Side-chain changes in a nanobody against an Actinomyces UPF0033 protein

The target is a UPF0033 domain-containing protein from Actinomyces.

Target sequence: MRTVLETTGQVCPFPVIEAEEAMEDLDIGDELVIGFDCTQGTQSLPAWAADNGYTVTEFERTGDAAWTITVRK

Starting nanobody, numbered sequentially: QVQLVETGGGLVQPGGSLRLSCTASGFLFRDYLTNWVRQAPGKGLEWLSSILRKSGKPLYADSVKGRFTISRDNAKNTLYLQMNSLQPDDTAVYFCAKLDIRPGERSSAYWGQGTQVTVSS

The two are predicted to dock like this:
Amino acid sequence: MRTVLETTGQVCPFPVIEAEEAMEDLDIGDELVIGFDCTQGTQSLPAWAADNGYTVTEFERTGDAAWTITVRK
Amino acid sequence: QVQLVETGGGLVQPGGSLRLSCTASGFLFRDYLTNWVRQAPGKGLEWLSSILRKSGKPLYADSVKGRFTISRDNAKNTLYLQMNSLQPDDTAVYFCAKLDIRPGERSSAYWGQGTQVTVSS
């Protein structure tokens, strides 16, 4: 299952906080697709995924200062 | 009719403690990601702490780890922030906030009017 979490417009660190909240509703093997535009998220979201044992399966820049990261639980 | 009311602020000396409370109406804290933020004079909003909805896991900003403790009493529908070892740069208006996160949609944030905390000798 894929769940989309749209955090564009949210300042850091809210994309990570919202990602942690969203993961509580997911099962092992589900994917969370996170849209964000806070630049620090390009470092904090992969670090958060590694700290929790999640797998980053996609990471794309979607605009000048916007990204999408996909994380499997 | 979502309403958040922060209380417990005041004047305290450096090194002192305060306990802030946030009472909600129109929703249950157990159903949402809930947060404490603050705004110092002339500055933007600073995130301090959150409680995750299901697990109740607390999250803290590095600036307050070890000094502040967030807690939630679902029976009283109240969010708390215990603040210890307060210093002058903790002076700010403190707000509680809820975030309504829905898949595929932008999250919505709701705020109270805040409570003033002043740390001065």
């Amino acid at each position: 299952m894929r769940t989309v979490l749209e955090t564009t417009g949210q300042v850091c660190p809210f994309p990570v906080i919202e990602a942690e909240e969203a993961m509580e509703d997911l099962d092992i093997g589900d994917e969370l697709v996170i849209g964000f535009d806070c630049t620090q998220g390009t470092q904090s979201l992969p670090a958060w995924a590694a700290d929790n044992g999640y797998t980053v399966t996609e990471f794309e820049r979607t605009g000048d200062a916007a990204w999408t990261i996909t994380v499997r639980k | 009719q979502v309403q958040l009311v922060e209380t417990g602020g005041g004047l305290v000396q450096p090194g002192g403690s305060l306990r802030l409370s946030c009472t909600a109406s129109g929703f249950l804290f157990r159903d949402y990601l809930t947060n404490w933020v603050r705004q110092a004079p002339g500055k933007g909003l600073e995130w301090l702490s959150s409680i995750l909805r299901k697990s109740g896991k607390p999250l803290y900003a590095d600036s307050v780890k070890g000094r502040f403790t967030i807690s939630r009493d679902n029976a009283k529908n109240t969010l708390y922030l215990q603040m210890n070892s307060l210093q002058p740069d903790d002076t700010a208006v403190y707000f509680c906030a809820k975030l309504d996160i829905r898949p595929g949609e932008r999250s919505s944030a709701y705020w109270g009017q805040g409570t003033q905390v002043t740390v001065s000798s």

All structures and binding outcomes here are computed, not measured.

Problem: Predicted gain, loss or no change from the binder changes Leu99Phe, Glu105Ser and Arg106Pro?

Solution: No change, so the starting design remains the running best. In CDR3, Leu99 rests against target Phe14, and the larger Phe99 also reaches target Gln10 and Glu18. Ser105 and Pro106 only graze the target. Added contact need not improve a design.

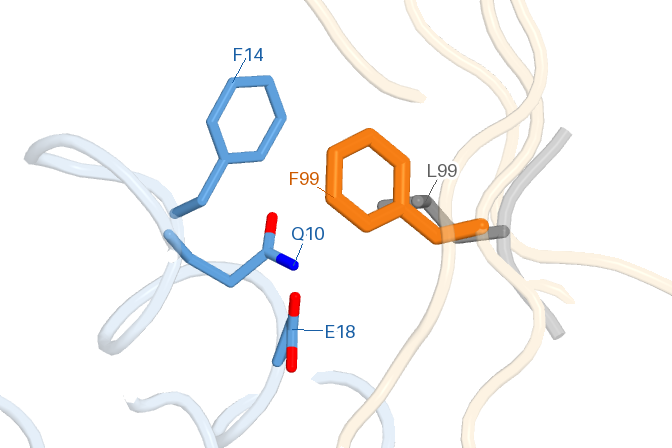
Leu99Phe beside target Gln10, Phe14 and Glu18, with the old side chain gray, the new one orange and target residues blue. Throughout, dashed lines are the polar contacts of just the one model drawn; the text goes by what most predictions agree on, which may be fewer bonds.

Problem: How do Leu33Ile, Gly104Met and Ser107Arg alter predicted affinity?

Solution: They probably lower it. Ile33 in CDR1 retains leucine's contacts, but CDR3 loses the backbone hydrogen bond from Gly104 to target Val4 and the bonds from Ser107 to target Gln10 and Glu18. The binder shifts, perhaps because long side chains fit poorly there.

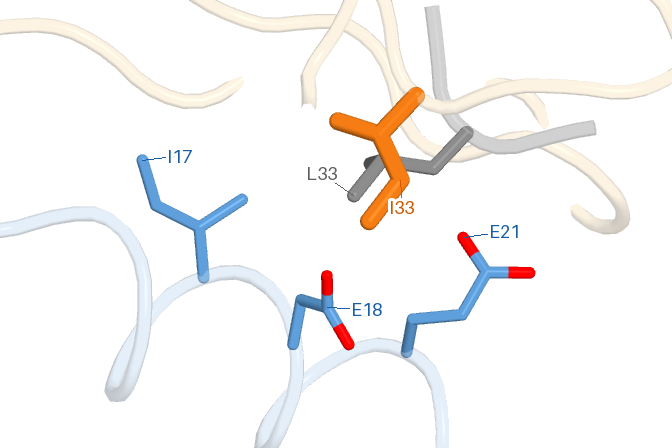
Leu33Ile with target Ile17, Glu18 and Glu21.

Problem: Is the variant with Leu59Val, Arg106Asn and Ser107Thr predicted to bind more tightly or more loosely than the running best?

Solution: Far more loosely, with no reliable placement on the target. Leu59 in CDR2 ordinarily lies against target Ile17 and Glu20. Shortening it, or adding a methyl beside the bonding hydroxyl of Ser107, may spoil the fit.

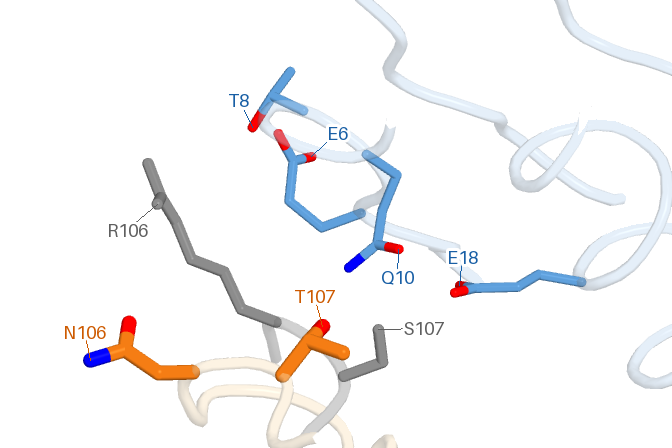
Ser107Thr and Arg106Asn, overlaid on the earlier pose, with target Glu6, Thr8, Gln10 and Glu18.

Problem: With Ser50Arg, Ser55Arg and Arg106Trp, would the modelled binder hold on more firmly?

Solution: No, far less firmly, and its position becomes uncertain. In the running best, Ser55 hydrogen-bonds to target Glu24 and Ser50 brushes target Ile17. Arginine may be too bulky at these CDR2 sites, despite the acidic surface.

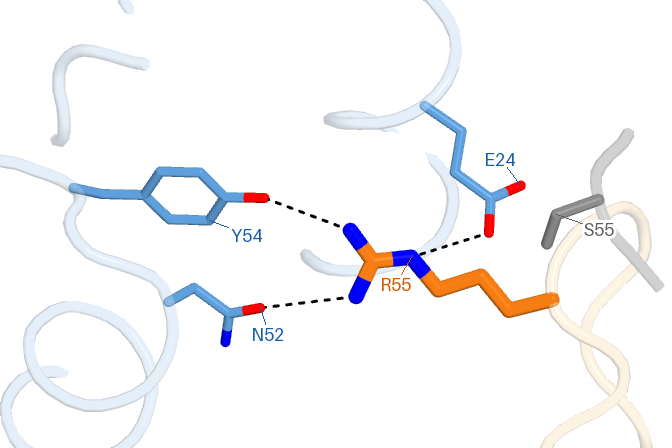
Ser55Arg with target Glu24, Asn52 and Tyr54.

Problem: Predicted gain, loss or no change from Lys54His, Ile101His and Gly104Trp?

Solution: Loss. His54 trades a salt bridge to target Asp25 for a hydrogen bond. His101 bonds to target Gln10 and Glu18, but binder Ser107 stops doing so. Trp104 meets target Val11 and Phe14 while surrendering the backbone bond to Val4. The new contacts apparently cannot replace the old.

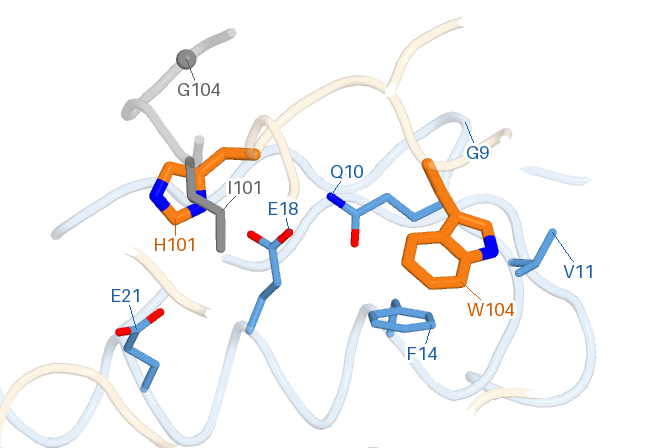
Ile101His and Gly104Trp near target Gln10, Val11, Phe14 and Glu18, with the old binder overlaid on the new pose.

Problem: What do Arg30Lys, Ile101Leu and Glu105Tyr do to predicted affinity?

Solution: They probably lower it. Ile101 touches target Glu18 and Glu21, whereas Leu101 keeps only Glu18, and binder Ser107 loses its bond to that glutamate. Lys30 and Tyr105 make no lasting contact, so the shape of residue 101 may matter.

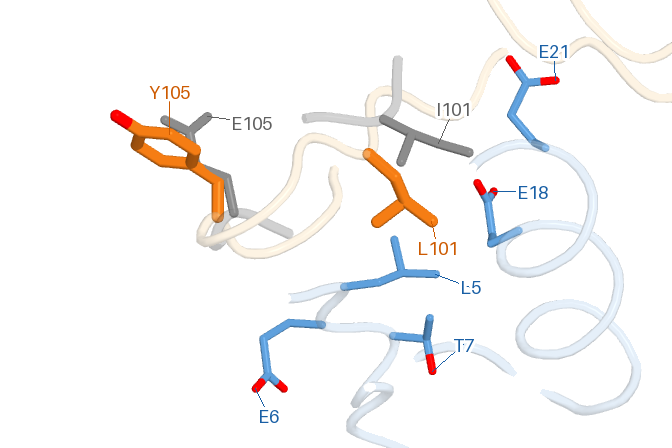
Ile101Leu and Glu105Tyr with target Glu6, Glu18 and Glu21.

Problem: Do Phe29Leu and Leu99Phe make predicted binding tighter or looser?

Solution: Tighter, and this variant becomes the running best. Phe99 again spreads its ring across target Gln10, Phe14 and Glu18, and binder Ser107 gains a backbone bond to target Glu6. Residue 29 has no steady target partner before or after. Since Phe99 also appears in a neutral variant, its accompanying changes seem to matter.

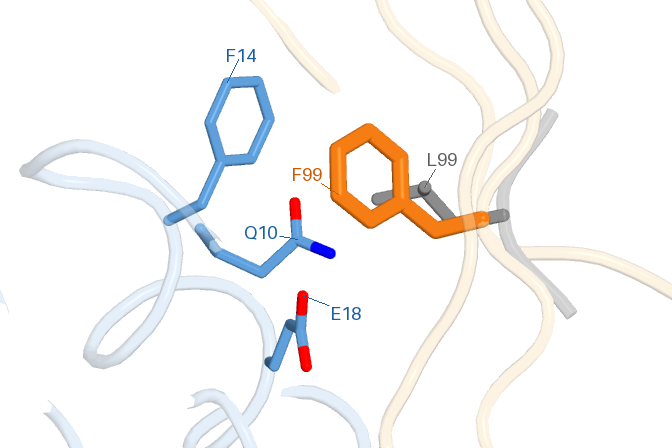
Leu99Phe with target Gln10, Phe14 and Glu18.

Problem: Would Leu33Trp, Leu59Val and Ile101Arg give a firmer predicted hold?

Solution: No, a much weaker one, without a dependable model of the complex. Leu33 and Ile101 normally sit against the target helix at Glu18 and Glu21, where much larger side chains may not fit.

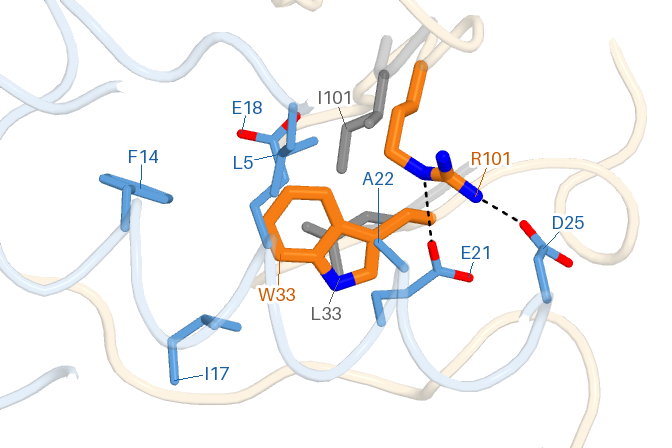
Ile101Arg and Leu33Trp with target Phe14, Ile17, Glu18 and Glu21.

Problem: Predicted gain, loss or no change from Leu52His, Arg106Gln and Ser107Lys?

Solution: A large loss, and the binder cannot be placed confidently. Leu52 ordinarily lies along target Glu20, Glu21 and Glu24, while Ser107 bonds to target Glu6, Gln10 and Glu18. A polar ring and a long lysine plausibly disrupt both patches.

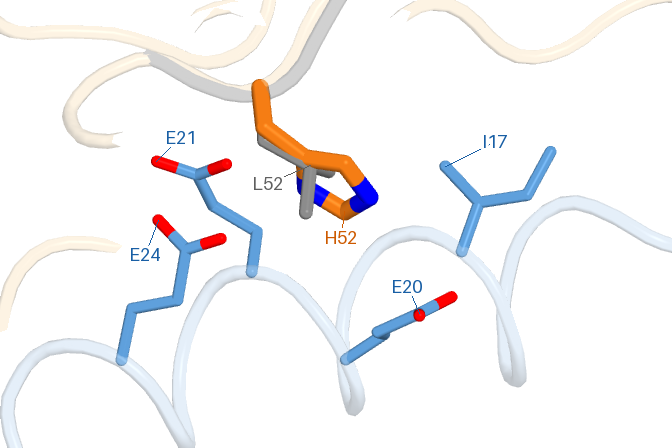
Leu52His with target Ile17, Glu20, Glu21 and Glu24.

Problem: How do Pro58Leu and Arg106Leu affect predicted affinity?

Solution: They probably leave it unchanged, so the running best stands. Leu106 settles against target Glu6 and Thr8, which arginine only skims, while residue 58 stays off the target. The closer fit brings no evident benefit here.

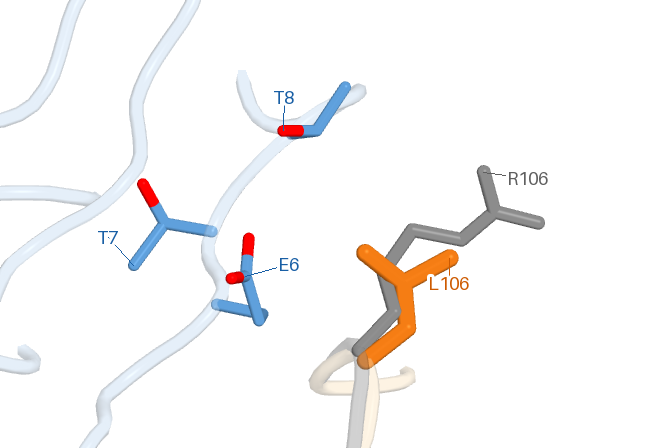
Arg106Leu with target Glu6, Thr7 and Thr8.

Problem: Is the variant with Ile101Val and Arg102Lys expected to bind more tightly or more loosely?

Solution: Neither, and it is not kept. Valine, branched near the backbone like isoleucine, preserves the contacts with target Glu18 and Glu21. Neither arginine nor lysine at 102 engages the target steadily.

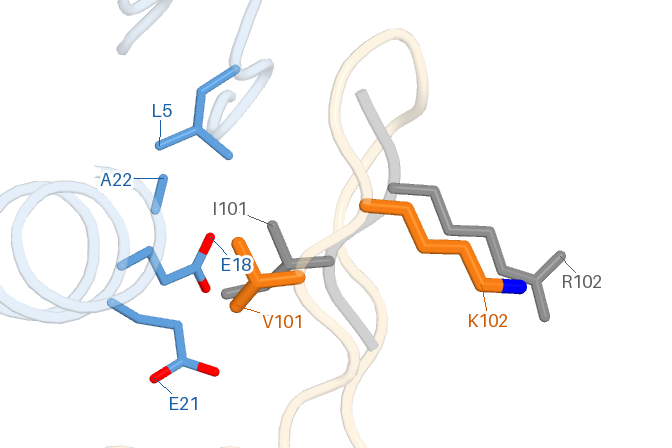
Ile101Val and Arg102Lys with target Leu5, Glu18, Glu21 and Ala22.

Problem: With Asp100Gly and Ser108Glu, would the modelled binder hold on more firmly?

Solution: No, less firmly. The contacts explain little, as Gly100 merely grazes target Glu18 and residue 108 still only brushes target Gln10. A floppier CDR3, or a negative charge moved nearer the acidic target, might be responsible.

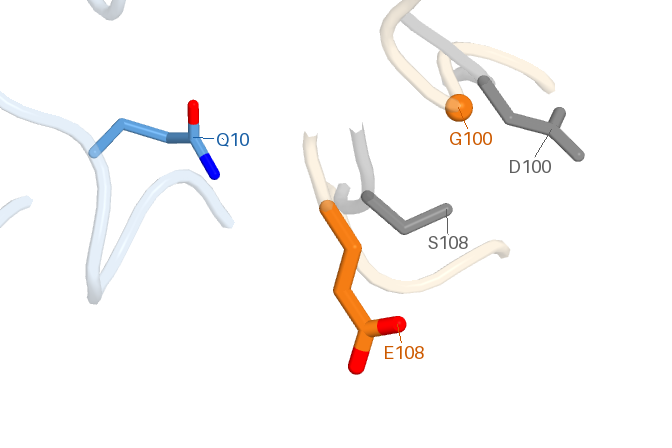
Asp100Gly and Ser108Glu with target Gln10.

Problem: Predicted gain, loss or no change from Pro58Leu, Ile101Val and Ser108His?

Solution: No change, and the running best stays. Val101 maintains contact with target Glu18 and Glu21, while Leu58 and His108 have no steady target partners. Binder Ser107 loses its backbone pairing with target Glu6 at no apparent net cost.

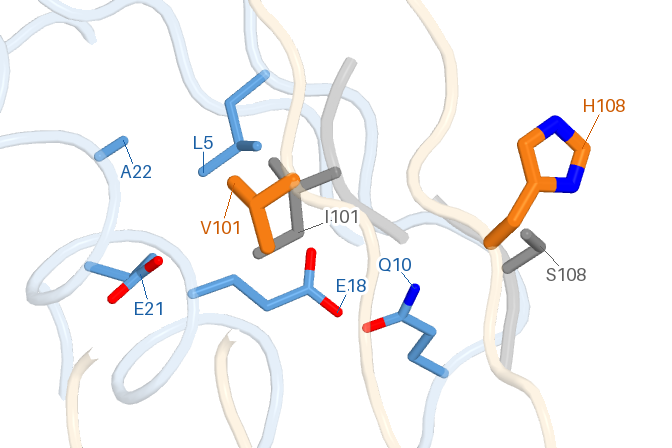
Ile101Val and Ser108His with target Gln10, Glu18 and Glu21.

Problem: How do Leu33Phe, Ser50Gly and Leu59Phe alter predicted affinity?

Solution: They probably lower it sharply, and no trustworthy arrangement emerges. The original residues line the target helix from Ile17 to Glu21, where rigid aromatic rings may crowd spaces that suit leucine.

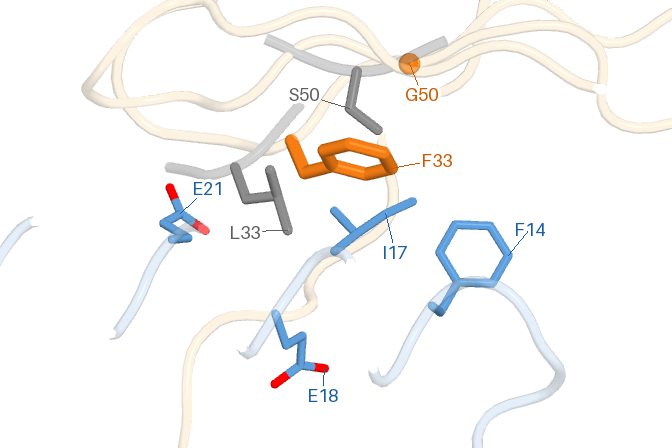
Leu33Phe and Ser50Gly with target Phe14, Ile17, Glu18 and Glu21.

Problem: Do Arg106Leu, Ser108His and Ala109Gln make predicted binding tighter or looser?

Solution: Tighter, and all three carry forward. Leu106 replaces arginine's glancing touch with close contact along target Glu6, Thr7 and Thr8. Gln109 just reaches target Gln10 and Glu18, while His108 makes no lasting contact. Leu106 and His108 each appear in neutral variants, so Gln109 or the combination may make the difference.

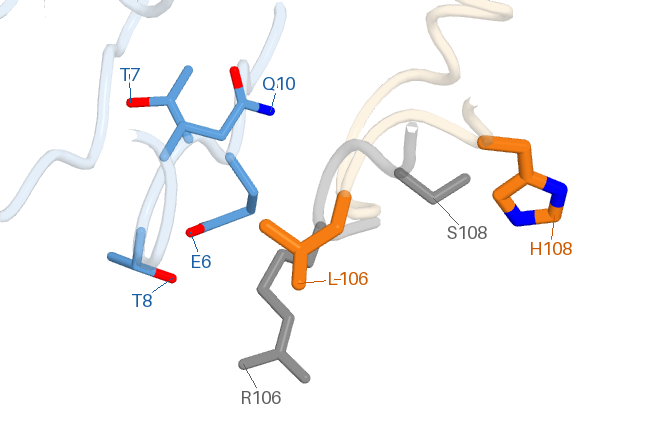
Arg106Leu and Ser108His with target Glu6, Thr7, Thr8 and Gln10.

Problem: Would Leu33Asp, Lys54Ser and Ser55Gly give a firmer predicted hold?

Solution: No, a far weaker one, with no convincing bound position. Asp33 would put negative charge beside target Ile17 and Glu21. Ser54 cannot form lysine's salt bridge to target Asp25, and Gly55 has no hydroxyl to offer target Glu24. Any of these could contribute.

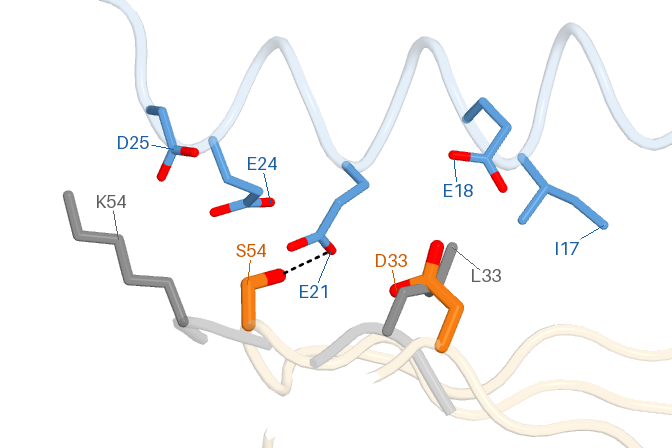
Lys54Ser and Leu33Asp with target Ile17, Glu21, Glu24 and Asp25.

Problem: Predicted gain, loss or no change from Pro58Leu, Ile101Val and Leu106His?

Solution: Gain, giving a new running best. His106 still leans on target Glu6 and adds hydrogen bonds to the backbone and side chain of target Thr8, which leucine's side chain cannot make. Leu58 and Val101 add no contacts and appear earlier in neutral variants, so histidine is a plausible source, though untested alone.

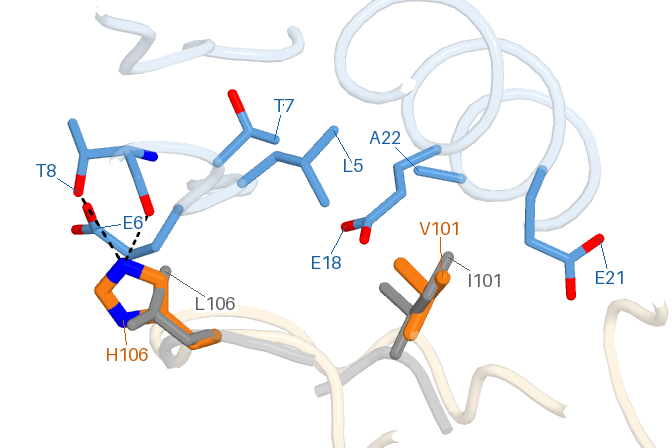
Leu106His and Ile101Val with target Glu6, Thr8, Glu18 and Glu21.

Problem: What do Leu33Gly, Arg53Lys and Gly104Val do to predicted affinity?

Solution: They probably lower it greatly, leaving the binder's position unresolved. Gly33 has no side chain to cover target Ile17, Lys53 may not reproduce arginine's salt bridges to target Glu21 and Asp25, and Val104 may strain the backbone pairing with target Val4.

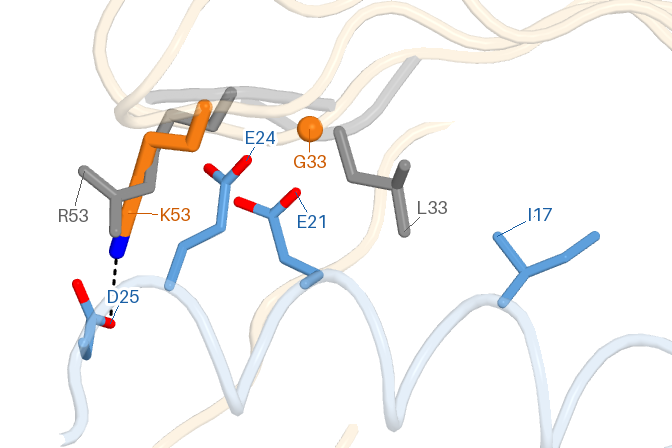
Arg53Lys and Leu33Gly with target Ile17, Glu21, Glu24 and Asp25.

Problem: Is the variant with Glu105Tyr and His106Arg predicted to bind more tightly or more loosely?

Solution: More loosely. Arg106 only grazes target Thr8, giving up histidine's hydrogen bonds, and Tyr105 loses a faint contact with target Glu6. This supports a role for His106, although Tyr105 also occurs in an earlier losing variant.

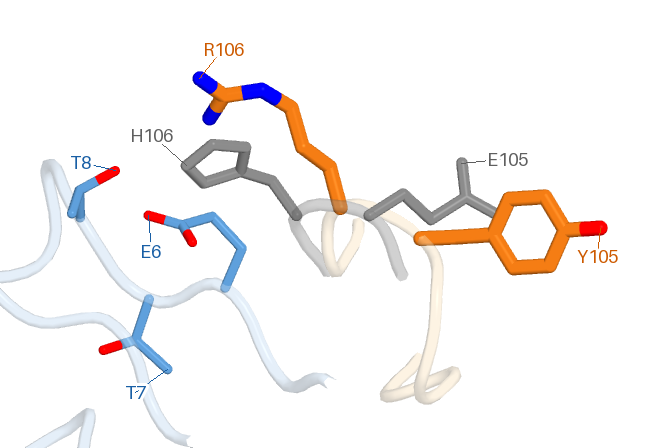
His106Arg and Glu105Tyr with target Glu6, Thr7 and Thr8.

The best design overall carries Phe29Leu, Pro58Leu, Leu99Phe, Ile101Val, Arg106His, Ser108His and Ala109Gln. It is predicted to bind far better than the start, through a confidently modelled interface.

Final sequence: QVQLVETGGGLVQPGGSLRLSCTASGFLLRDYLTNWVRQAPGKGLEWLSSILRKSGKLLYADSVKGRFTISRDNAKNTLYLQMNSLQPDDTAVYFCAKFDVRPGEHSHQYWGQGTQVTVSS

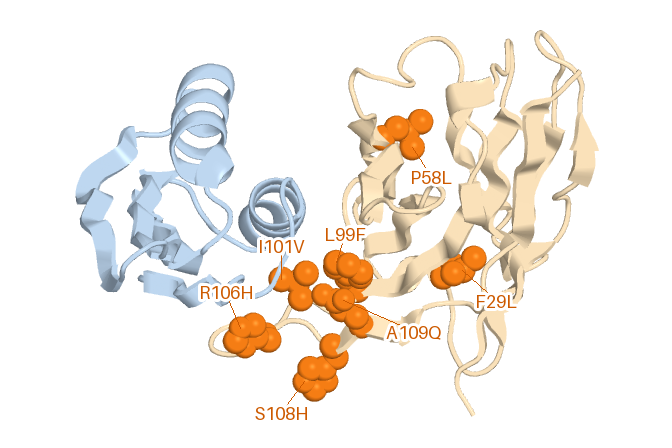
The final complex, with the target pale blue, the binder pale orange and side chains that differ from the start as orange spheres.

The predictions favor a binder that covers the target's helix with nonpolar side chains and meets its acidic end with polar ones. Binder Leu33, Val37, Trp47, Leu59 and Phe99 cover the patch at target Pro13, Phe14 and Ile17. Binder Leu52 and a valine or isoleucine at 101 lie against the helix's glutamates. Binder Arg53, Lys54 and Lys57 form salt bridges among target Glu20, Glu21 and Asp25, while binder Ser55 hydrogen-bonds to target Glu24.

In CDR3, they also favor well-placed hydrogen bonds: Gly104 to the backbone of target Val4, His106 to target Thr8, Ser107 to target Glu18 and Gln109 to target Gln10.

Because the changes come in groups, individual blame is uncertain, but every variant that replaces binder Leu33, Leu59, Gly104 or Ser107, or alters residues 52 to 55, fares worse. The predictions favor keeping these residues and avoiding extra bulk at the small positions 104 and 107, even when a positive charge looks attractive against so acidic a target.